# Side-chain changes in a minibinder against a bacterial hemerythrin-like protein

The binder covered a helical surface of its target, a bacterial hemerythrin-like domain-containing protein. Two stretches of the target chain formed this surface, which mixed nonpolar side chains with polar and charged ones. The 68-residue minibinder lay against it with two helices.

Target sequence: MNRSIAIMEEEHSNINRALAVVRKICLQLMGGAEVPDSDLRQIIDFIRGYADKHHHGKEEKFLFPVMVEKMGPVADKLVTHGMLVEHDLGRADVLALETALNEYQKTPTPELKLDILSYAMAYAHLLQLHIEKENSVVYPFAERSLSTEDFQVINDKSEVYEAEKKKEGVQDKYLNALEILEKKYLH

Starting binder sequence: SLGYRRELNVELQKFFAALGRWVNAAAVADSPDGTDDTRRQDAIAEAELMKALRKFAAFFERLDKKYQ

Predicted starting complex, target first:
């Protein structure tokens, strides 16, 4: 298994940990709990900084361009009309969740609480299925079809990027925040 | 529109399903346990994938025209 893929699959596991927190929060909201504004904003920050900027950023900068260039029309449609579209839909769900939180903070209503729950679960479902497709289909397709030389370029660029972000404390910041949320909601 | 997104999602899932079946069939055919039958199944799965690709591409052509 290529080191870039192994790292991205571990990141998928960490994202799934965050989605479990989202699901637990939504169950509590269904049970009558008040909207946990600060915790949901921390989750949005995790999604934008870790899941999107860090994780999707490596896919969009290093993996997907090589797949589109080297792997023919199946890969082109998979990336340009599949995976990149799903990345954008995830961004839209996060924005809708944040917007609902902002409006709820101004004027708490049952309709806005429902919107918060709905957008949070829409994101969680979209991302869960997206990760399953990448792990079971997209990544194996790339590993099978790209040459060792092509993947060495991807691995090298990914390793430089990872080292830079580790030096900046990016991974540790978000994984520490996630651990706190997990202890609060999941034990 | 919501109906539009549902049609997109259905076609996307069909394409992913065909790709997943081909990835599995190709792995079996390339394994040390590969036979003439597993290689034939790989060829069948690839043909179905190319069919699904053409349908997916045609779907997006219709979307582009609609959004002019």
């Amino acid at each position: 298994m290529n080191r870039s893929i192994a790292i991205m699959e571990e990141e998928h596991s960490n994202i799934n940990r965050a989605l479990a927190v989202v699901r637990k929060i939504c169950l509590q909201l269904m049970g009558g709990a008040e909207v946990p504004d600060s915790d949901l904003r921390q989750i949005i920050d995790f999604i934008r900084g870790y899941a999107d900027k860090h994780h999707h950023g490596k896919e969009e900068k290093f993996l997907f361009p090589v797949m589109v260039e080297k792997m023919g029309p199946v890969a082109d449609k998979l990336v340009t009309h599949g995976m990149l579209v799903e990345h954008d839909l995830g961004r839209a769900d996060v924005l809708a969740l944040e917007t609902a939180l902002n409006e709820y903070q101004k004027t708490p209503t049952p309709e806005l609480k429902l919107d918060i729950l709905s957008y949070a679960m829409a994101y969680a479902h979209l991302l869960q299925l997206h990760i399953e497709k990448e792990n079971s289909v997209v990544y194996p397709f790339a590993e099978r079809s790209l040459s060792t030389e092509d993947f060495q370029v991807i691995n090298d660029k990914s390793e430089v990027y990872e080292a830079e972000k580790k030096k900046e404390g990016v991974q540790d910041k978000y994984l520490n925040a996630l651990e706190i949320l997990e202890k609060k909601y999941l034990h | 529109s919501l109906g539009y997104r549902r049609e997109l999602n259905v076609e996307l899932q069909k394409f992913f399903a065909a790709l997943g079946r081909w990835v599995n069939a190709a792995a079996v055919a390339d394994s040390p346990d590969g036979t003439d039958d597993t290689r034939r199944q790989d060829a069948i799965a690839e043909a179905e994938l190319m069919k699904a690709l053409r349908k997916f591409a045609a779907f997006f052509e219709r979307l582009d025209k609609k959004y002019q």

All structures and binding outcomes described here were computed, not measured. Each candidate was made from the reference, meaning the best design so far, and compared with it. The starting binder was the first reference.

## Isoleucine in place of Phe16 and proline in place of Leu19

The first candidate, with isoleucine at binder position 16 and proline at 19, ranked worse. In the reference, these first-helix residues both touched the target's Leu78 and Val137. Phe16 also reached Met83 and Lys133, while Leu19 reached Val74 and Phe141. The candidate could not be placed reliably on the target. Proline lacks the backbone hydrogen-bond donor that a helix uses, and isoleucine offers less surface than phenylalanine, so either change could have been responsible.

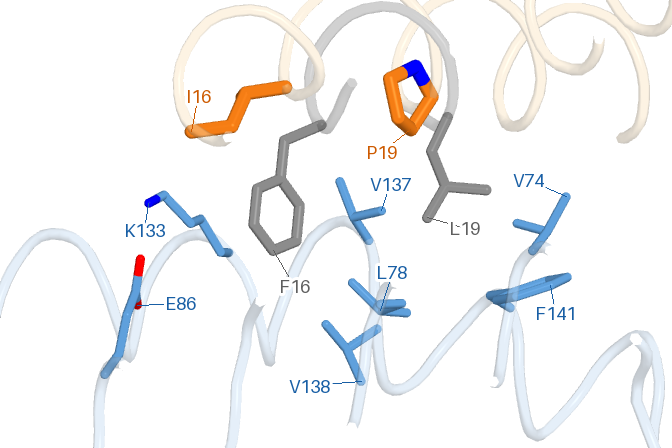
Isoleucine in place of Phe16 and proline in place of Leu19, laid onto the reference pose near target Leu78, Val137 and Phe141, with old side chains gray, new ones orange and target residues blue. The close-ups each come from a single predicted structure, whose polar contacts are dashed; the description keeps to bonds found in a majority of the models.

## Isoleucine in place of Met50

Isoleucine at position 50, in the second helix, was predicted to impair binding. Met50 had only grazed the target's Val74, yet the candidate had no dependable pose. So small a contact did not explain the result, although isoleucine's branching next to the backbone may have suited the helix less well.

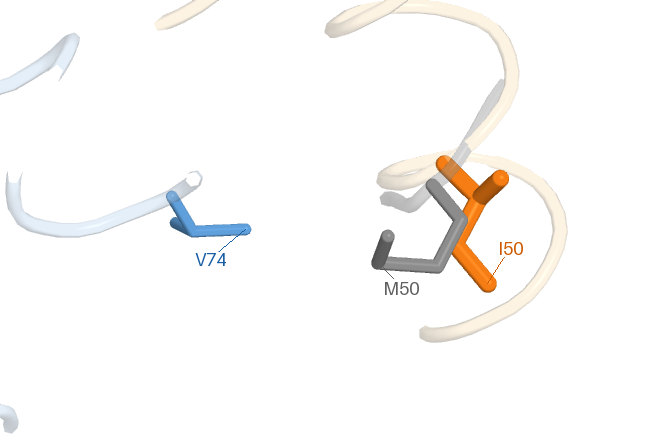
Isoleucine in place of Met50, beside target Val74.

## Tyrosine in place of Leu53

Tyrosine at position 53 was predicted to be tolerated, with no clear gain. Like leucine, it rested against the target's Pro73, Val74 and Lys77. The ring apparently fitted without finding a new partner, and Leu53 was kept.

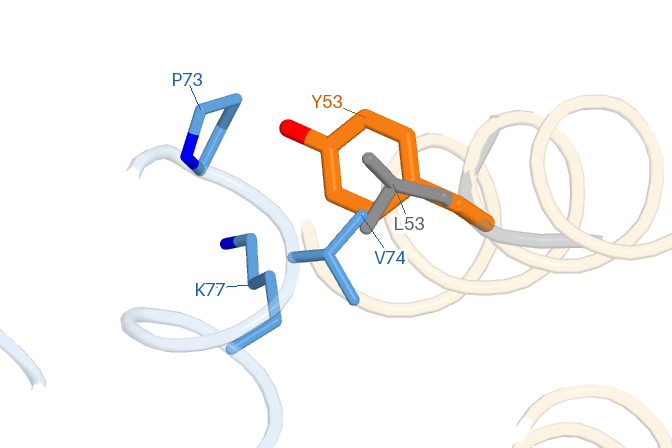
Tyrosine in place of Leu53, with target Pro73, Val74 and Lys77.

## Methionine in place of Leu19

With methionine at position 19, the candidate ranked worse. Leucine had sat among the target's Val74, Leu78, Val137 and Phe141, whereas the candidate's placement was uncertain. Both side chains are nonpolar, which suggested that shape or flexibility mattered here as well.

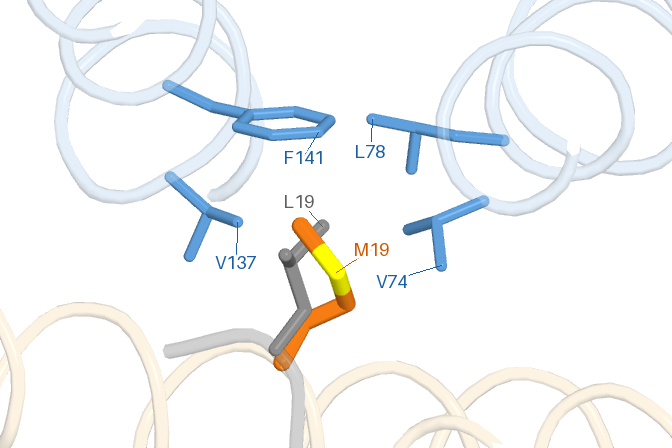
Methionine in place of Leu19, among target Val74, Leu78, Val137 and Phe141.

## Leucine in place of Phe60

The predicted effect of leucine at position 60 was positive. From the second helix, phenylalanine had contacted only the target's His81, while leucine touched both His81 and Lys77. The binder's Leu8 also gained contact with target Val85, so the smaller side chain may have let both helices settle more closely. This candidate became the reference.

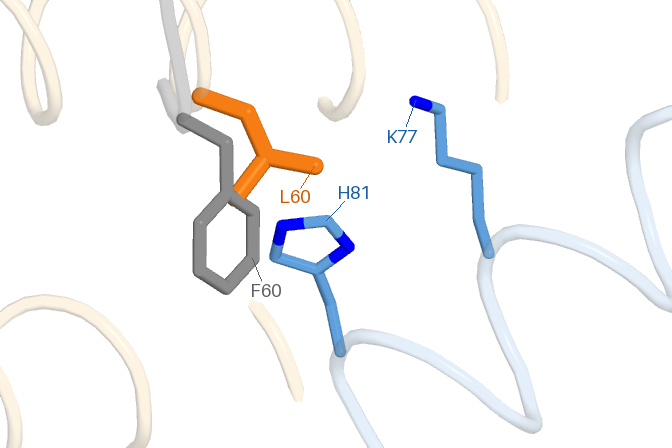
Leucine in place of Phe60, with target Lys77 and His81.

## Isoleucine in place of Leu8

Isoleucine at position 8 made the modelled interaction much stronger. It kept leucine's contact with the target's Val85 and added His81, while the binder's Phe16 gained target Val138. Because the two side chains are isomers, the benefit probably came from shape, with the branch nearer the backbone fitting this surface better. Ile8 was carried forward with Leu60.

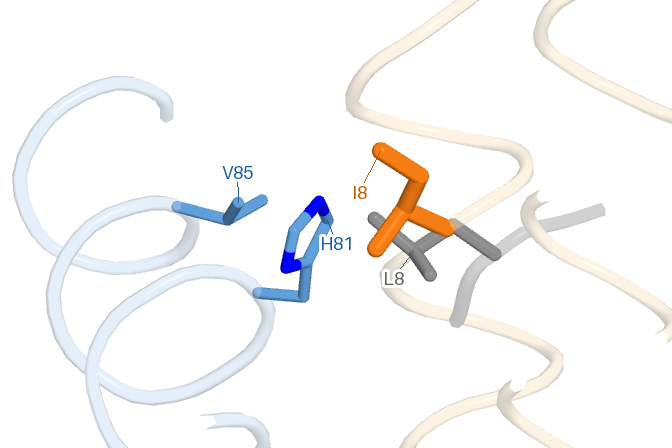
Isoleucine in place of Leu8, with target His81 and Val85.

## Methionine in place of Leu19, alongside Ile8 and Leu60

In the updated reference, methionine at position 19 was predicted to be damaging. Leucine here touched the target's Leu78, Val137 and Phe141, and methionine added Val74. However, the binder's Phe16 lost target Val138, and its Val23 lost target Phe141. The longer side chain seemed to gain its contact at its neighbours' expense.

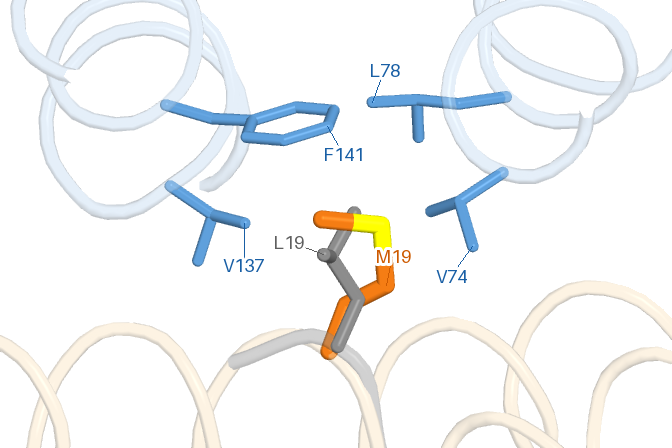
Methionine in place of Leu19, shown with target Val74, Leu78, Val137 and Phe141.

## Tyrosine in place of Leu19

The candidate with tyrosine at position 19 ranked far worse. Leucine's fit against the target's Leu78, Val137 and Phe141 gave way to a complex that could not be modelled with confidence. A bulky ring with a polar hydroxyl was probably hard to accommodate in this nonpolar hollow.

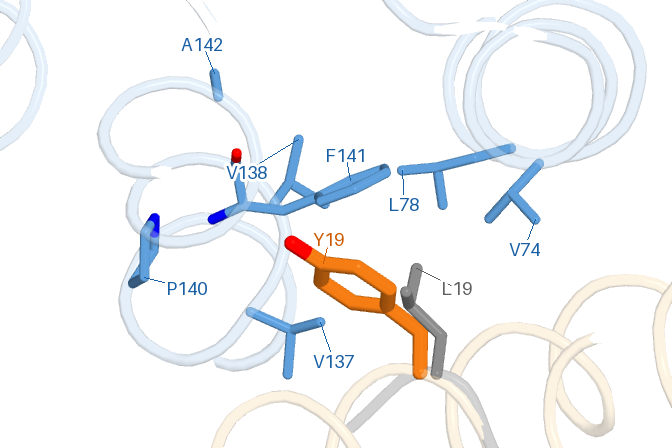
Tyrosine in place of Leu19, laid onto the reference pose near target Val74, Leu78, Val137 and Phe141.

## Tyrosine in place of Arg5

Tyrosine at position 5 had a neutral predicted effect. Arginine had lain against the target's Val85 and Leu89 and formed a salt bridge with Asp88. Tyrosine touched all three and hydrogen-bonded to Asp88. One side chain with a nonpolar body and a polar tip apparently stood in for another, and the reference was unchanged.

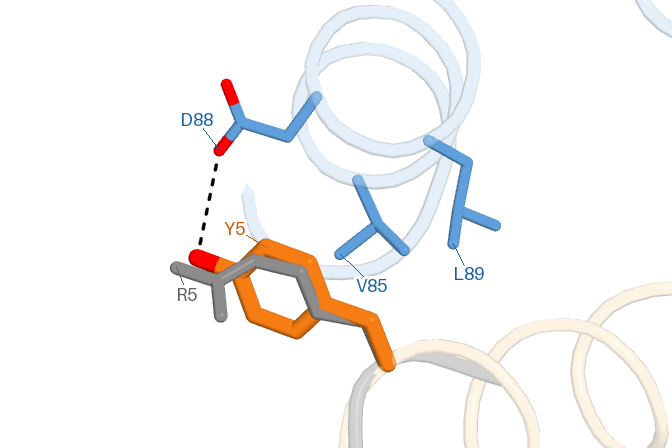
Tyrosine in place of Arg5, with target Val85, Asp88 and Leu89.

## Tyrosine in place of Asn9 and tryptophan in place of Leu53

Together, tyrosine at position 9 and tryptophan at 53 weakened the modelled interaction. Tyr9 kept asparagine's contact with the target's Leu89 and added Glu86 and Leu126, while the binder's Arg5 gained packing against Asp88. Trp53 retained target Pro73 and Val74 and hydrogen-bonded to the Pro73 backbone, but lost Lys77. That loss may have outweighed the additions, although the two changes were not tested separately.

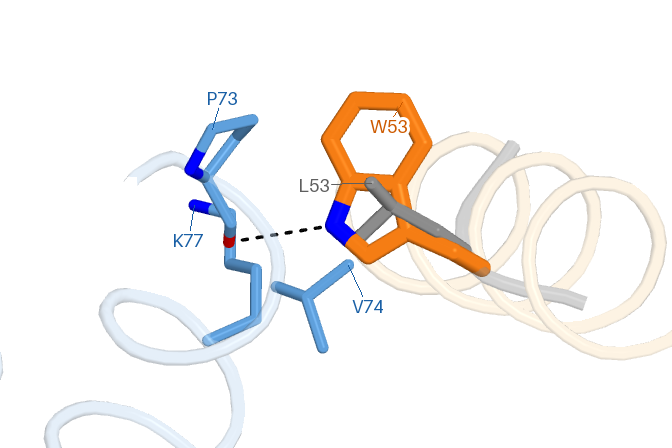
Tryptophan in place of Leu53, with target Pro73, Val74 and Lys77.

## Leucine in place of Met50

With leucine at position 50, the candidate ranked about the same and was not carried forward. Methionine had rested on the target's Val74 in this reference, while leucine made no lasting contact. That contact therefore seemed dispensable, and its loss was unlikely to explain the earlier isoleucine result.

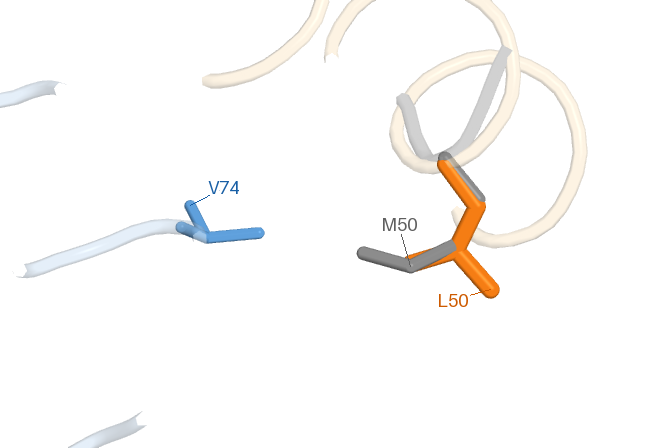
Leucine in place of Met50, beside target Val74.

## Glycine in place of Gln13

Glycine at position 13 left predicted binding essentially unchanged. Glutamine's hydrogen bond to the target's Lys133 disappeared, while the binder's Asn9 gained one to target Glu86. The new bond may have compensated, or the old one may have been worth little in competition with water. Gln13 stayed.

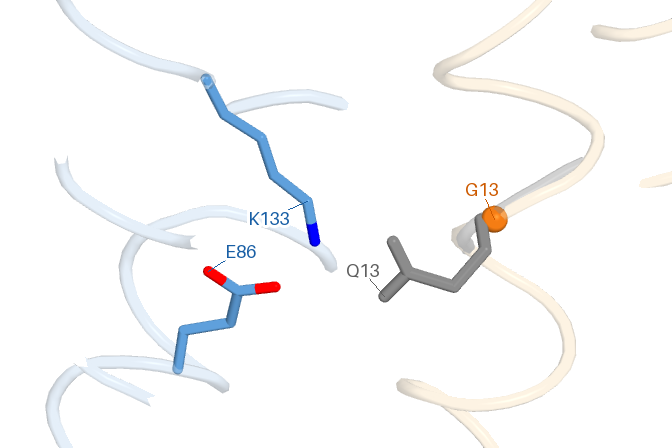
Glycine in place of Gln13, with target Glu86 and Lys133.

## Tryptophan in place of Phe56 and glutamate in place of Ala57

Combining tryptophan at position 56 with glutamate at 57 had a strongly negative predicted effect. Tryptophan kept phenylalanine's contacts with the target's Lys77 and His81. Glutamate, unlike alanine, reached Lys77, but without forming a salt bridge. Meanwhile, the binder's Phe15 and Leu60 both lost that lysine. Either larger residue, or both, may have disturbed the packing around its hydrocarbon stem.

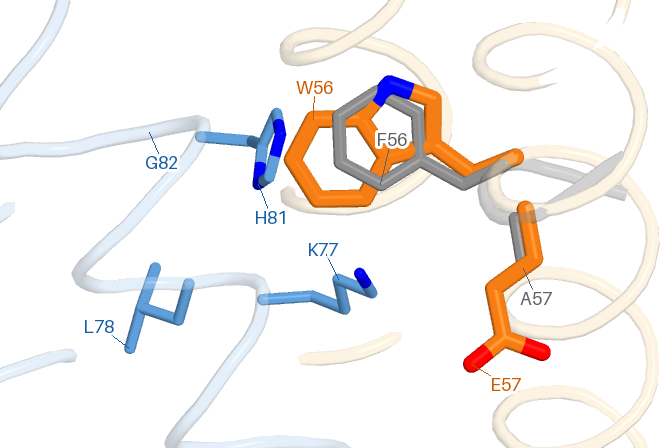
Tryptophan in place of Phe56 and glutamate in place of Ala57, near target Lys77 and His81.

## Histidine in place of Arg5 and leucine in place of Ile8

Histidine at position 5 with leucine at 8 was predicted to impair binding severely. His5 kept the target's Leu89 but lost Val85 and the salt bridge to Asp88. Leu8 kept Val85 but lost His81, and the binder's Asn9 no longer touched Leu89. Reversing the earlier change at position 8 probably accounted for much of the decline, though histidine's share was unknown.

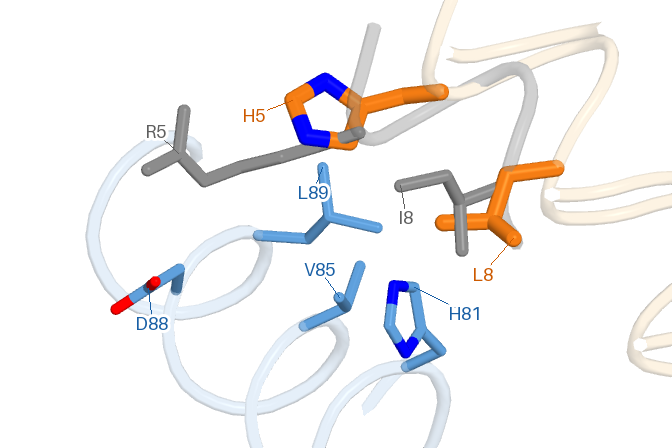
Histidine in place of Arg5 and leucine in place of Ile8, with target His81, Val85, Asp88 and Leu89.

## Leucine in place of Arg5 and phenylalanine in place of Leu12

The pairing of leucine at position 5 and phenylalanine at 12 was predicted to be advantageous. Leu5 gave up the salt bridge but still covered the target's Val85 and Leu89. Whereas Leu12 had touched target Gly82 and Glu86, Phe12 lay against Leu78, Gly82, Met83 and Lys133. The binder's Asn9 also gained a hydrogen bond to Glu86, and its Val23 reached Val137.

Glycine leaves an opening on a helix surface, and the ring plausibly filled the one at Gly82. Neither change was tested alone, so the credit belonged to the pair, and both entered the reference.

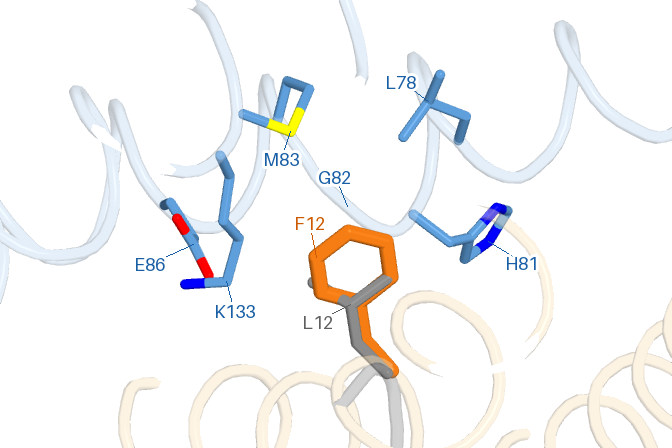
Phenylalanine in place of Leu12, with target Leu78, Gly82, Met83, Glu86 and Lys133.

## Aspartate in place of Ala27

Aspartate at position 27 ranked level with the reference. Alanine had scarcely reached the target's Arg144, whereas aspartate formed a salt bridge with it. The binder's Val23, however, lost target Val137. That loss, or the cost of drawing charges out of water, may have cancelled any benefit.

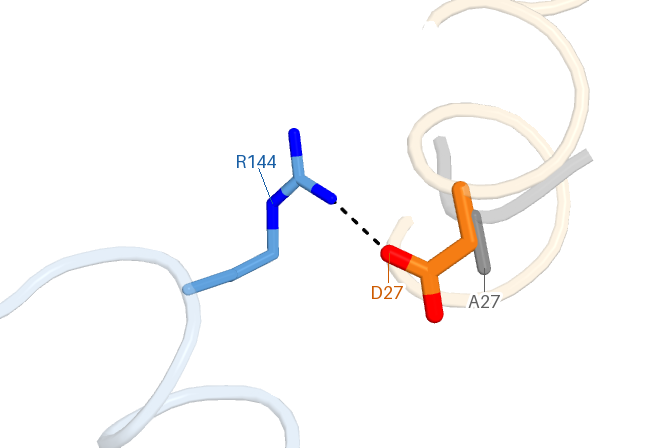
Aspartate in place of Ala27, beside target Arg144.

## Leucine in place of Ala27

Leucine at the same position was predicted to be tolerated, without improvement. It only brushed the target's Pro140 and Arg144, although the binder's Trp22 and Ala26 gained contact with Arg144. Added contacts at this edge seemed to count for little, and Ala27 remained.

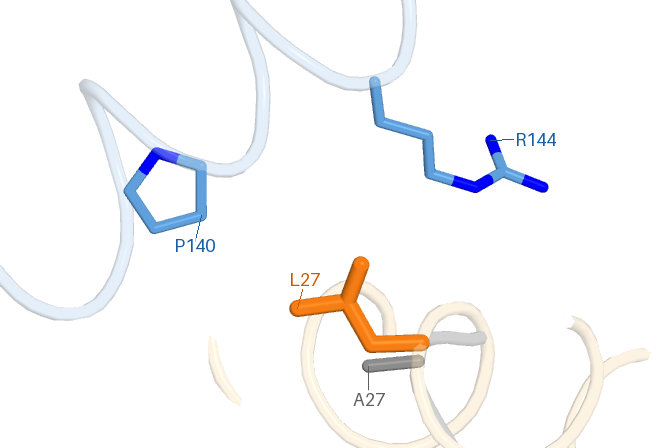
Leucine in place of Ala27, with target Pro140 and Arg144.

## Histidine in place of Asn9

With histidine at position 9, the modelled interaction was about as strong as before. Histidine preserved asparagine's hydrogen bond to the target's Glu86 and its contact with Leu89. It added packing against Glu86, while the binder's Phe16 lost target Val138. The exchange appeared even, and Asn9 was retained.

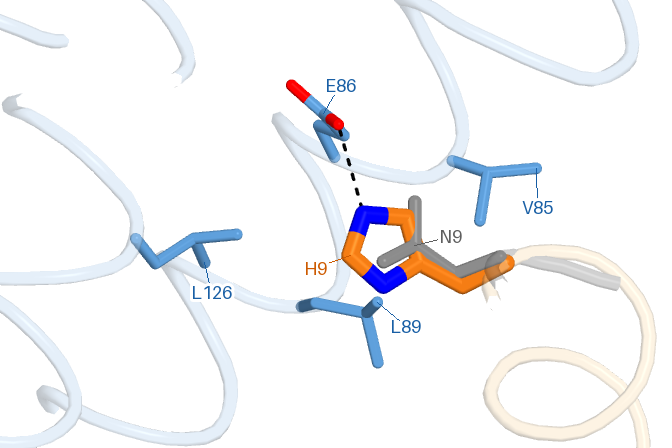
Histidine in place of Asn9, near target Glu86 and Leu89.

## The final design

The best design carried leucine in place of Arg5, isoleucine in place of Leu8, phenylalanine in place of Leu12 and leucine in place of Phe60. It ranked far better than the starting binder, and its interface was predicted with confidence.

Final binder sequence: SLGYLREINVEFQKFFAALGRWVNAAAVADSPDGTDDTRRQDAIAEAELMKALRKFAAFLERLDKKYQ

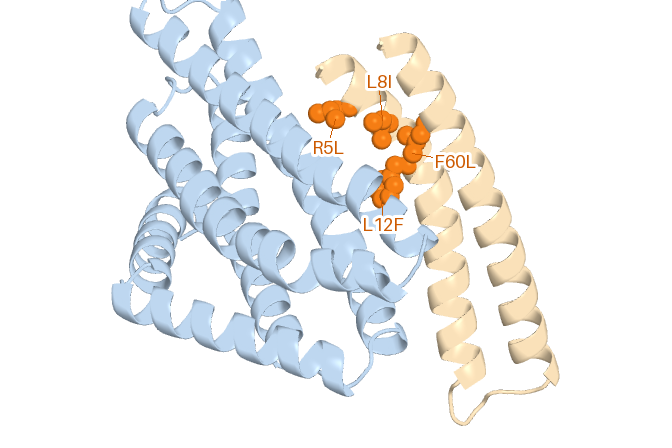
The whole final complex, with the target pale blue, the binder pale orange and side chains that differ from the start as orange spheres.

## What the predictions favored for this target

The predictions favored a closely fitted nonpolar face on the binder's first helix. Isoleucine at position 8, against the target's His81 and Val85, gave the clearest single gain. Leucine at 5 and phenylalanine at 12 were favored together, covering target Val85, Leu89 and the surface around Gly82. At 19, leucine ranked above every alternative tried in the hollow formed by target Val74, Leu78, Val137 and Phe141. The binder's Phe15, Phe16, Trp22 and Val23 completed this face, and its Asp30 paired with target Arg144, although none of these was varied alone.

On the second helix, the predictions preferred leucine to phenylalanine at 60. Together with the binder's Leu49, Leu53 and Phe56, it covered the target's Pro73, Val74, Lys77 and His81. Single changes at binder positions 9, 13 and 27 made little difference, even when they removed a hydrogen bond or added a salt bridge.

The predictions disfavored methionine or tyrosine at 19, isoleucine at 50, the pair that put proline in the first helix, and both tryptophan-containing pairs, each of which lost packing against target Lys77. Overall, they favored side chains that fitted the surface while preserving their neighbours' contacts.